Biochemist: The target is a DUF5689 domain-containing protein, with this sequence: MKKYLLYLLLPLLLACSKDDHYSPDLENPGLLPDKGDYQDEDHGTQALAEEIAGQFSSEIGMIYYDAETRSIPQLYLTRGSSTVTVAALPSGAVDISFERFNTVFMPLQLSVRIKTLLEARGDTLFLRGTDGIIRTSSGSGAIGQPLPESDDGELTGIYVRTKKELKLLIDLMLPIPVKASVEGTR

The starting minibinder is: SLSAEALRRAVAEARELARELLPNPYLSAVFALHVMALAQFADSPDEEVERQVEATVKAIRTGQPKEFAGLSDDQLRDLFSGAMEILKRYA

The two are predicted to dock like this:
Amino acid sequence: MKKYLLYLLLPLLLACSKDDHYSPDLENPGLLPDKGDYQDEDHGTQALAEEIAGQFSSEIGMIYYDAETRSIPQLYLTRGSSTVTVAALPSGAVDISFERFNTVFMPLQLSVRIKTLLEARGDTLFLRGTDGIIRTSSGSGAIGQPLPESDDGELTGIYVRTKKELKLLIDLMLPIPVKASVEGTR
Amino acid sequence: SLSAEALRRAVAEARELARELLPNPYLSAVFALHVMALAQFADSPDEEVERQVEATVKAIRTGQPKEFAGLSDDQLRDLFSGAMEILKRYA
Repeated sequence: MKKYLLYLLLPLLLACSKDDHYSPDLENPGLLPDKGDYQDEDHGTQALAEEIAGQFSSEIGMIYYDAETRSIPQLYLTRGSSTVTVAALPSGAVDISFERFNTVFMPLQLSVRIKTLLEARGDTLFLRGTDGIIRTSSGSGAIGQPLPESDDGELTGIYVRTKKELKLLIDLMLPIPVKASVEGTR
Repeated sequence: SLSAEALRRAVAEARELARELLPNPYLSAVFALHVMALAQFADSPDEEVERQVEATVKAIRTGQPKEFAGLSDDQLRDLFSGAMEILKRYA
């Protein structure tokens, strides 16, 4: 029973070329917990997981979203390039992740890791993830201050098999009207 | 430090503070994004808070110069300083 949890926040303070500004912090060394092997049911989709697995050159965007009645997909707050990694899991699910995504206009770096189930319908794999791990980081944040996070991120998307094209929409479950979009190829 | 619930309430209150100057929901979302990021400074000394508010105003001018052209730097600074007062209250 996890369906009515409150929104969690996403402080997105990030500056372009701020790698010198953001020193690796031992309290924040990867932003995402290591994913050990899941104890997970066999989904019977190992061949699909192996097929999609890889690193995708992607455009990631922070997109305005009105949860009431409308989505406004052309209203990007910001967009940038990043690598999105899809790793096959023994269960036939995949682990979809990206780390420390930023643009010059984001106030924080964004990291995402979501276990995602696959369903093939012809040339399209449909993607669904729940309980996504959402973390933020800052090169200029106060030491010891909690940064916004969520453990109930949700992912929907598709993978077009012949084109090797990945399209994702990630609900961050943070207290802003913003989702992350991914459009990637490999 | 701010709990997830406290921050959710603080961001909602800051958006209400800014409603008259930022009636456009896109601009309100950009504002909320920056307020959420400023939460990490809720317990910081006033000098650091002022630096971060000024950095935020500059980031908005760099990222959305046309969209925020109707607001002065003083108006933006006042909005983010007001948001910081809200954040401190919830911290």

Structural biologist: All the structures and outcomes here are model predictions, untested by experiment.

Biochemist: The first mutation is Q40T, in the binder's second helix, where the glutamine rests against target L147. Is binding preserved, improved or reduced?

Structural biologist: Improved, by prediction. The binder shifts its pose, and T40 touches target Q145 as well as L147. Binder A4 and L33 also reach target P148 and I176, although A37 leaves target L108. The shorter, branched side chain may let the helix settle more snugly. Q40T is carried forward.

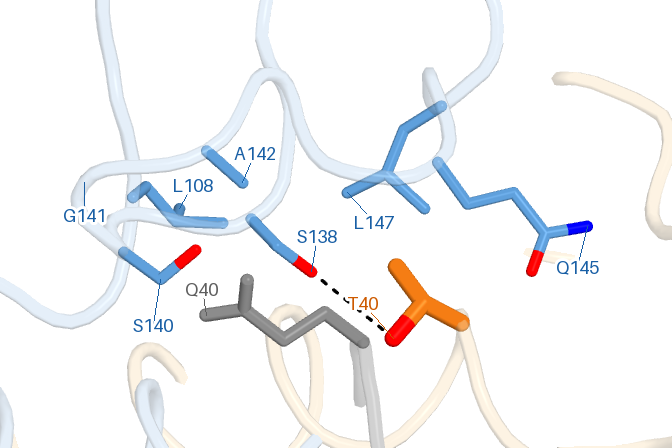
Q40T near target Q145 and L147, with the old side chain gray, the new one orange and target residues blue. In every panel, a dashed line is a polar contact in that particular model; the description keeps to bonds found in a majority of the models.

Biochemist: Binder A37, on the same helix, sits against target P107. Will A37S let the binder engage the target more strongly?

Structural biologist: No, about as strongly, the model suggests. Serine hydrogen-bonds to the P107 backbone and touches L108, while binder A29 loses target P177. The new bond may only offset the cost of fitting a hydroxyl there. Alanine stays.

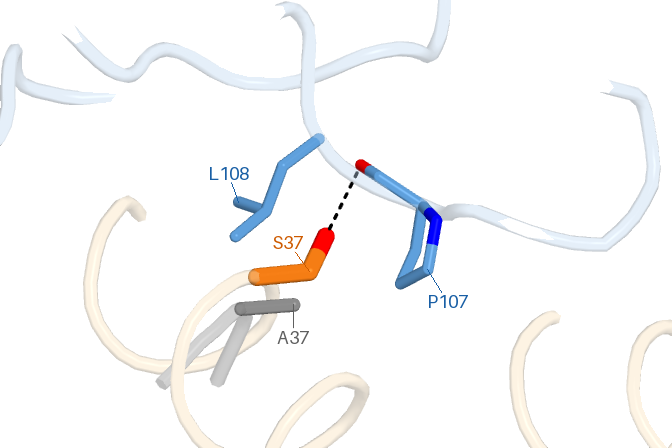
A37S beside target P107 and L108.

Biochemist: What's the verdict on A39E with F41L? Both are in the second helix, where A39 grazes target L147 and F41 has no consistent target contact.

Structural biologist: Very unfavorable: much weaker predicted binding. The model cannot place this binder with confidence, so there are no new contacts to interpret. A charge near a leucine could be costly, as could losing an aromatic ring that supports the fold, but I can't separate the two.

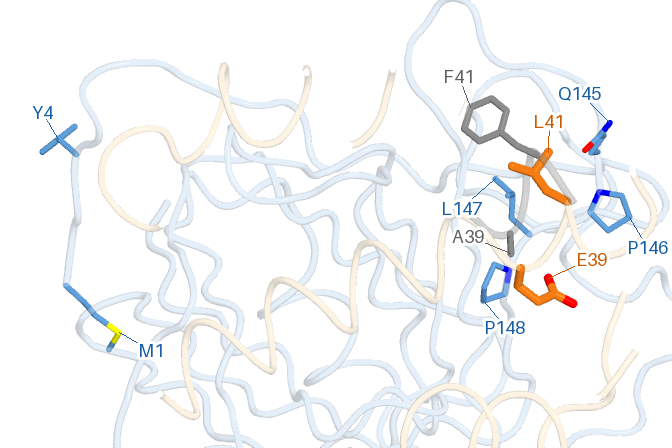
A39E and F41L, shown with target Q145, P146, L147 and P148.

Biochemist: Back to binder A37, whose methyl group meets target P107. Is the A37G variant a poorer binder than the best design so far?

Structural biologist: No, it is predicted to be a better one. Glycine only brushes P107 and L108, but binder H34 now meets P107, and binder L7 and M36 reach target L147. Glycine usually destabilizes a helix, yet here removing the methyl probably lets its neighbors move closer to the target. A37G is kept.

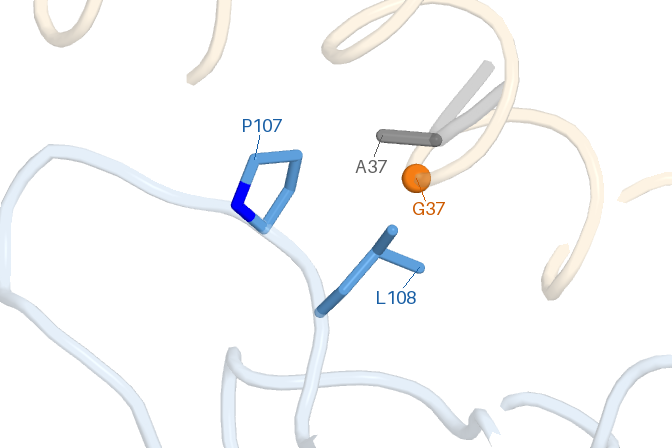
A37G next to target P107 and L108.

Biochemist: Binder L33, in the second helix, contacts target L77 and I176, while K88, in the fourth, has no lasting contact. Should I prioritize L33S with K88Q?

Structural biologist: No, deprioritize it; computed binding falls sharply. S33 only skims target F105, P107 and I176, and Q88 stays uninvolved. Binder L7 and M36 lose L147, and A32 loses I176. I suspect a small polar residue leaves a hydrophobic patch unfilled, though neither mutation appears alone.

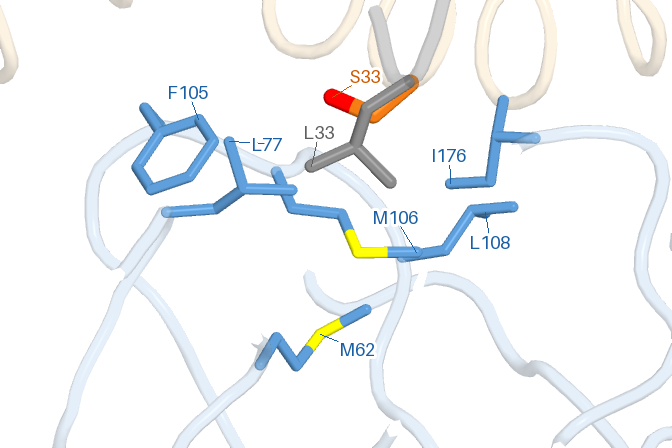
L33S among target M62, L77, F105, M106, L108 and I176.

Biochemist: In the binder's third helix, T62 lies against target F105. Is binding lost with T62A?

Structural biologist: No, the prediction shows a gain. Alanine still lies against F105, and binder T40 loses target Q145, so the contacts don't explain the improvement. Perhaps it helps that alanine suits a helix better and brings no hydroxyl to the aromatic ring. T62A joins the design.

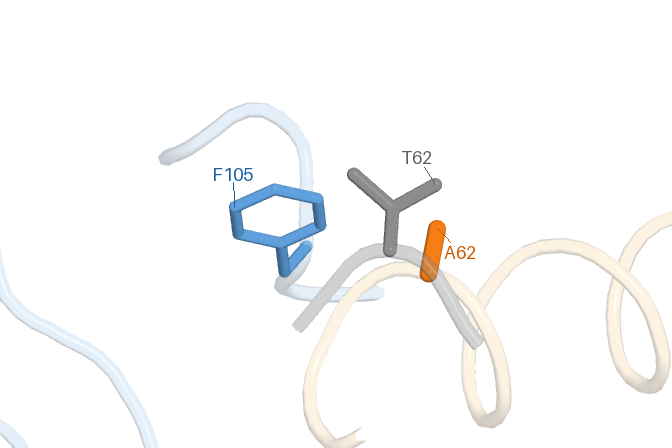
T62A beside target F105.

Biochemist: Next is F41L with G63S. Binder F41 now rests on target I143 and G144, and G63, in the third helix, just reaches target F105. Is binding preserved, improved or reduced?

Structural biologist: Reduced, in the model. S63 makes fuller contact with F105, but L41 gives up I143 and hardly reaches G144. Leucine may be too short to cover that target loop. Both designs containing F41L fare worse, but each has a second mutation, so its role remains uncertain.

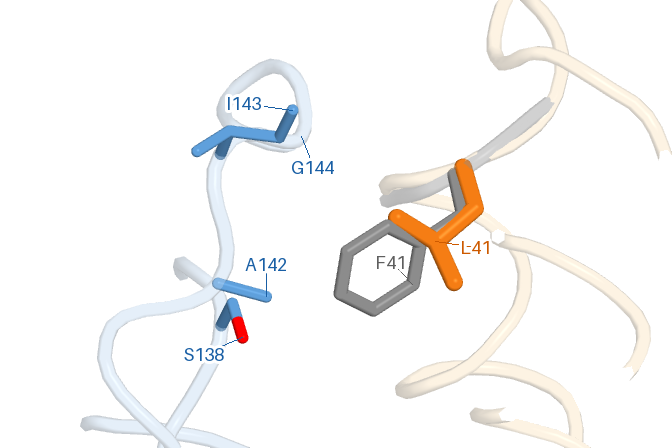
F41L near target A142, I143 and G144.

Biochemist: Binder R8, in the first helix, leans on target P175. Will R8A make the binder engage more strongly?

Structural biologist: No, it is expected to bind about as strongly. Alanine keeps only a faint contact with P175, which suggests that the arginine's long side chain and charge add little. With nothing gained, R8 remains.

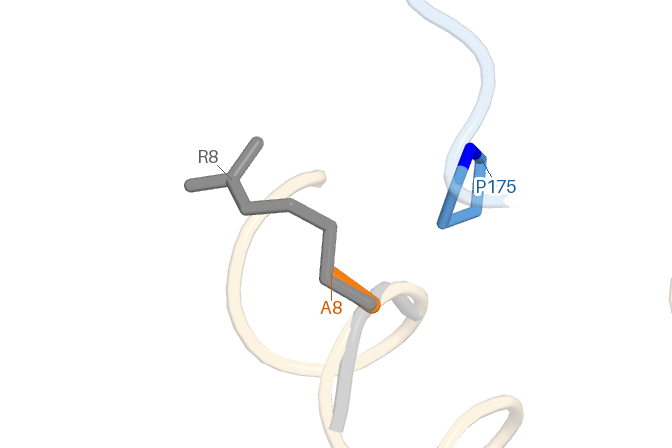
R8A next to target P175.

Biochemist: What's the verdict on L2D with G37A? Binder L2, in the N-terminal loop, grazes target P148, and G37 lightly touches target P107 and L108.

Structural biologist: Strongly unfavorable: modelled binding is far weaker. D2 makes no stable contact. A37 presses against P107 and L108, and binder L33 and T40 add contacts, but L7 loses target L147. Restoring the methyl plausibly undoes glycine's earlier benefit, though the aspartate may share the blame.

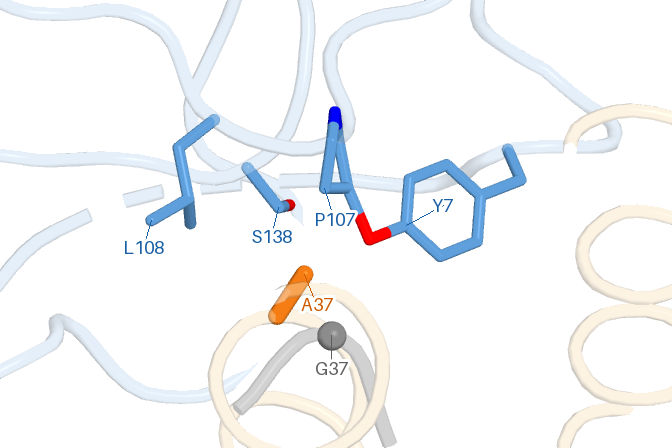
G37A with target P107, L108 and S138.

Biochemist: Binder L7, in the first helix, contacts target L147 and P175. Is L7F a poorer binder than the best design so far?

Structural biologist: Yes, poorer by prediction. The ring keeps both contacts and adds P148, and binder F41 reaches target A142, but binder M36 loses L147. The larger side chain may crowd out a useful neighbor, so leucine stays.

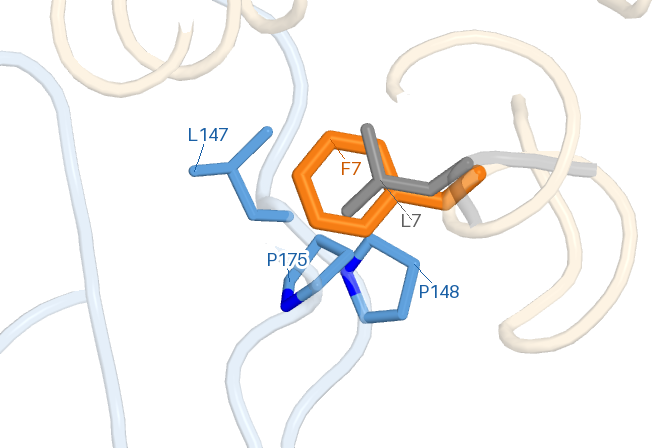
L7F against target L147, P148 and P175.

Biochemist: Should I prioritize G37I? It replaces the binder glycine that skims target P107 and L108.

Structural biologist: No, deprioritize it; predicted binding drops steeply. Isoleucine contacts both residues, and binder L33 and T40 pick up target M106 and Q145. However, binder L7, V30 and H34 lose target P175, L77 and P107, respectively. The branched side chain seems to wedge the surfaces apart.

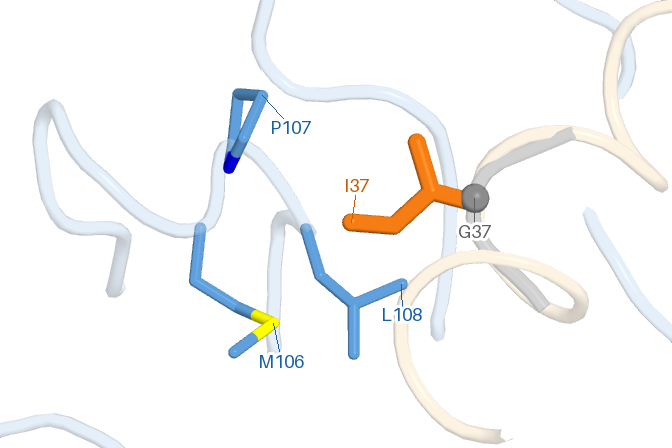
G37I beside target M106, P107 and L108.

Biochemist: And G37W, with tryptophan in place of that glycine's light touch on target P107 and L108? Is binding lost?

Structural biologist: Yes, computed binding declines heavily. W37 covers P107 and L108 and reaches S138. Despite some new contacts elsewhere, binder L7 again loses P175 and H34 loses P107, while M36 leaves L108. Bulk here apparently disrupts more useful packing than it supplies, so glycine stays.

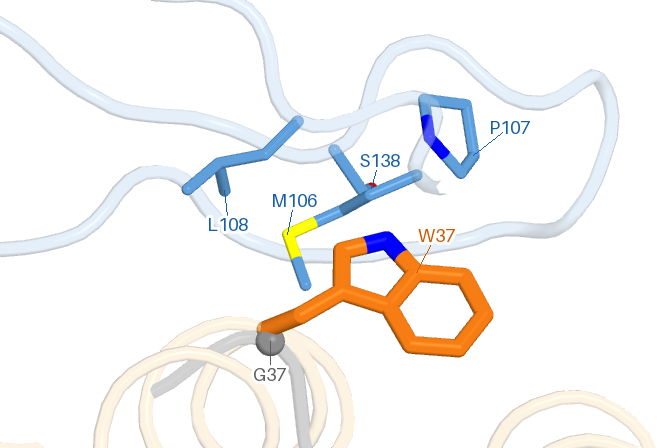
G37W with target M106, P107, L108 and S138.

Biochemist: Binder P25, at the start of the second helix, makes only marginal contact with target Y64. Does P25F preserve, improve or reduce binding?

Structural biologist: It greatly reduces predicted binding. Phenylalanine does lie against Y64, but binder V30 loses target L77. That alone hardly explains so large a drop. Proline's rigid backbone may help to start and position the helix.

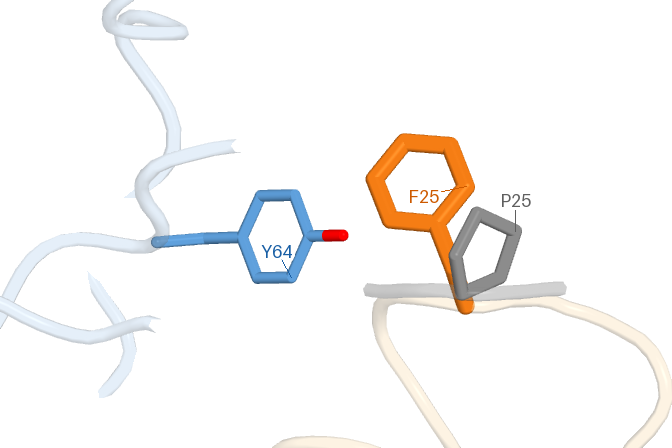
P25F next to target Y64.

Biochemist: Binder L33 currently touches target L77, P107 and I176, and A59, in the third helix, brushes target F105. Will L33F with A59R let the binder engage more strongly?

Structural biologist: Yes, more strongly, according to the model. F33 keeps those contacts and adds target M62, M106 and L108. R59 lies along target F105, M106 and P107, and binder T40 regains Q145. The ring probably fills the hydrophobic patch more completely, while arginine's long chain covers the adjoining loop. I can't credit either alone, and both are carried forward.

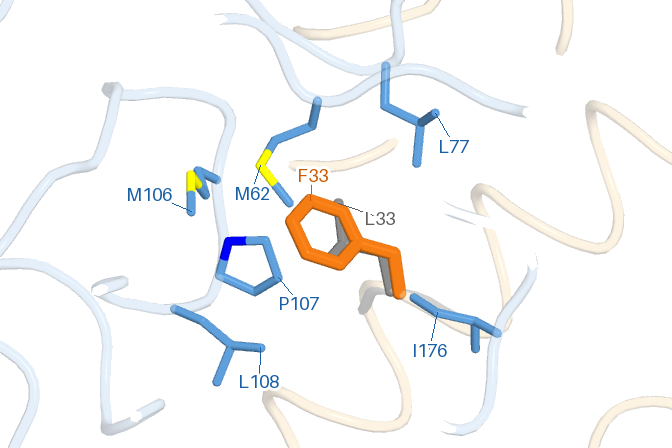
L33F among target M62, L77, M106, P107, L108 and I176.

Biochemist: Binder Y26, early in the second helix, contacts target Y64, L75, Y76 and L77 and hydrogen-bonds to the Y76 backbone. What's the verdict on Y26K?

Structural biologist: Very unfavorable: binding is predicted to be much weaker. Lysine retains only L75, and the hydrogen bond disappears. Binder R15 and V30 also lose target P177 and L77. A flexible, charged chain probably cannot replace a broad ring that both packs and hydrogen-bonds.

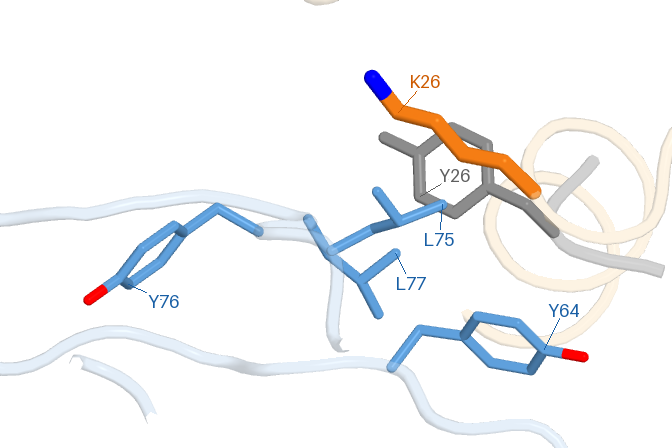
Y26K near target Y64, L75, Y76 and L77.

Biochemist: Which design is best overall?

Structural biologist: The one combining L33F, A37G, Q40T, A59R and T62A, which is predicted to bind far better than the starting design and has a confidently modelled interface. Its sequence is: SLSAEALRRAVAEARELARELLPNPYLSAVFAFHVMGLATFADSPDEEVERQVEATVKRIRAGQPKEFAGLSDDQLRDLFSGAMEILKRYA

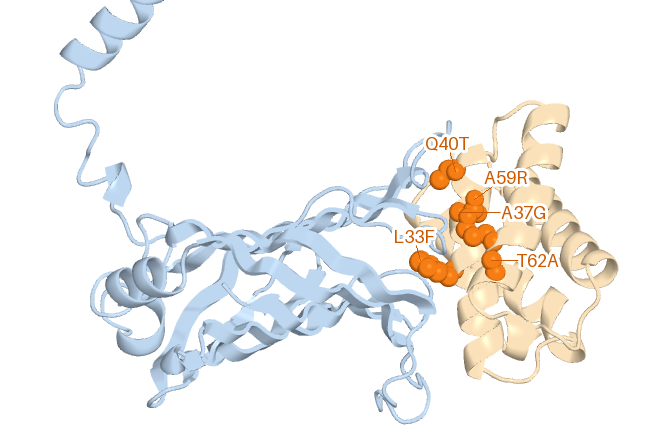
The final complex, with the target pale blue, the binder pale orange and side chains that differ from the start as orange spheres.

Biochemist: So what does this target want from a binder?

Structural biologist: The predictions favor close, largely hydrophobic packing, centered on the binder's second helix. They favor tyrosine at binder position 26, against target Y64 and L75 to L77, and a large hydrophobic residue at 33, among target M62, L77, M106 to L108 and I176. Phenylalanine there does well in combination with arginine at 59.

Binder M36 bridges target L108, L147 and L174 to I176, while position 37 does best as glycine, apparently because space is tight. The compact threonine at 40 suits the target loop around Q145, and F41 beside target I143 seems worth retaining. On the flanking helices, the models prefer leucine at 7, against target L147 and P175, and alanine at 62, against target F105. Position 8 tolerates alanine.

They argue against bulk at binder position 37, phenylalanine at 7 or 25, and lysine at 26. Serine at 33 and acidic residues at 2 or 39 are also suspect, though seen only in pairs. Across these predictions, a side chain that gains contacts of its own often does so at its neighbors' expense, so judge each mutation by the whole interface.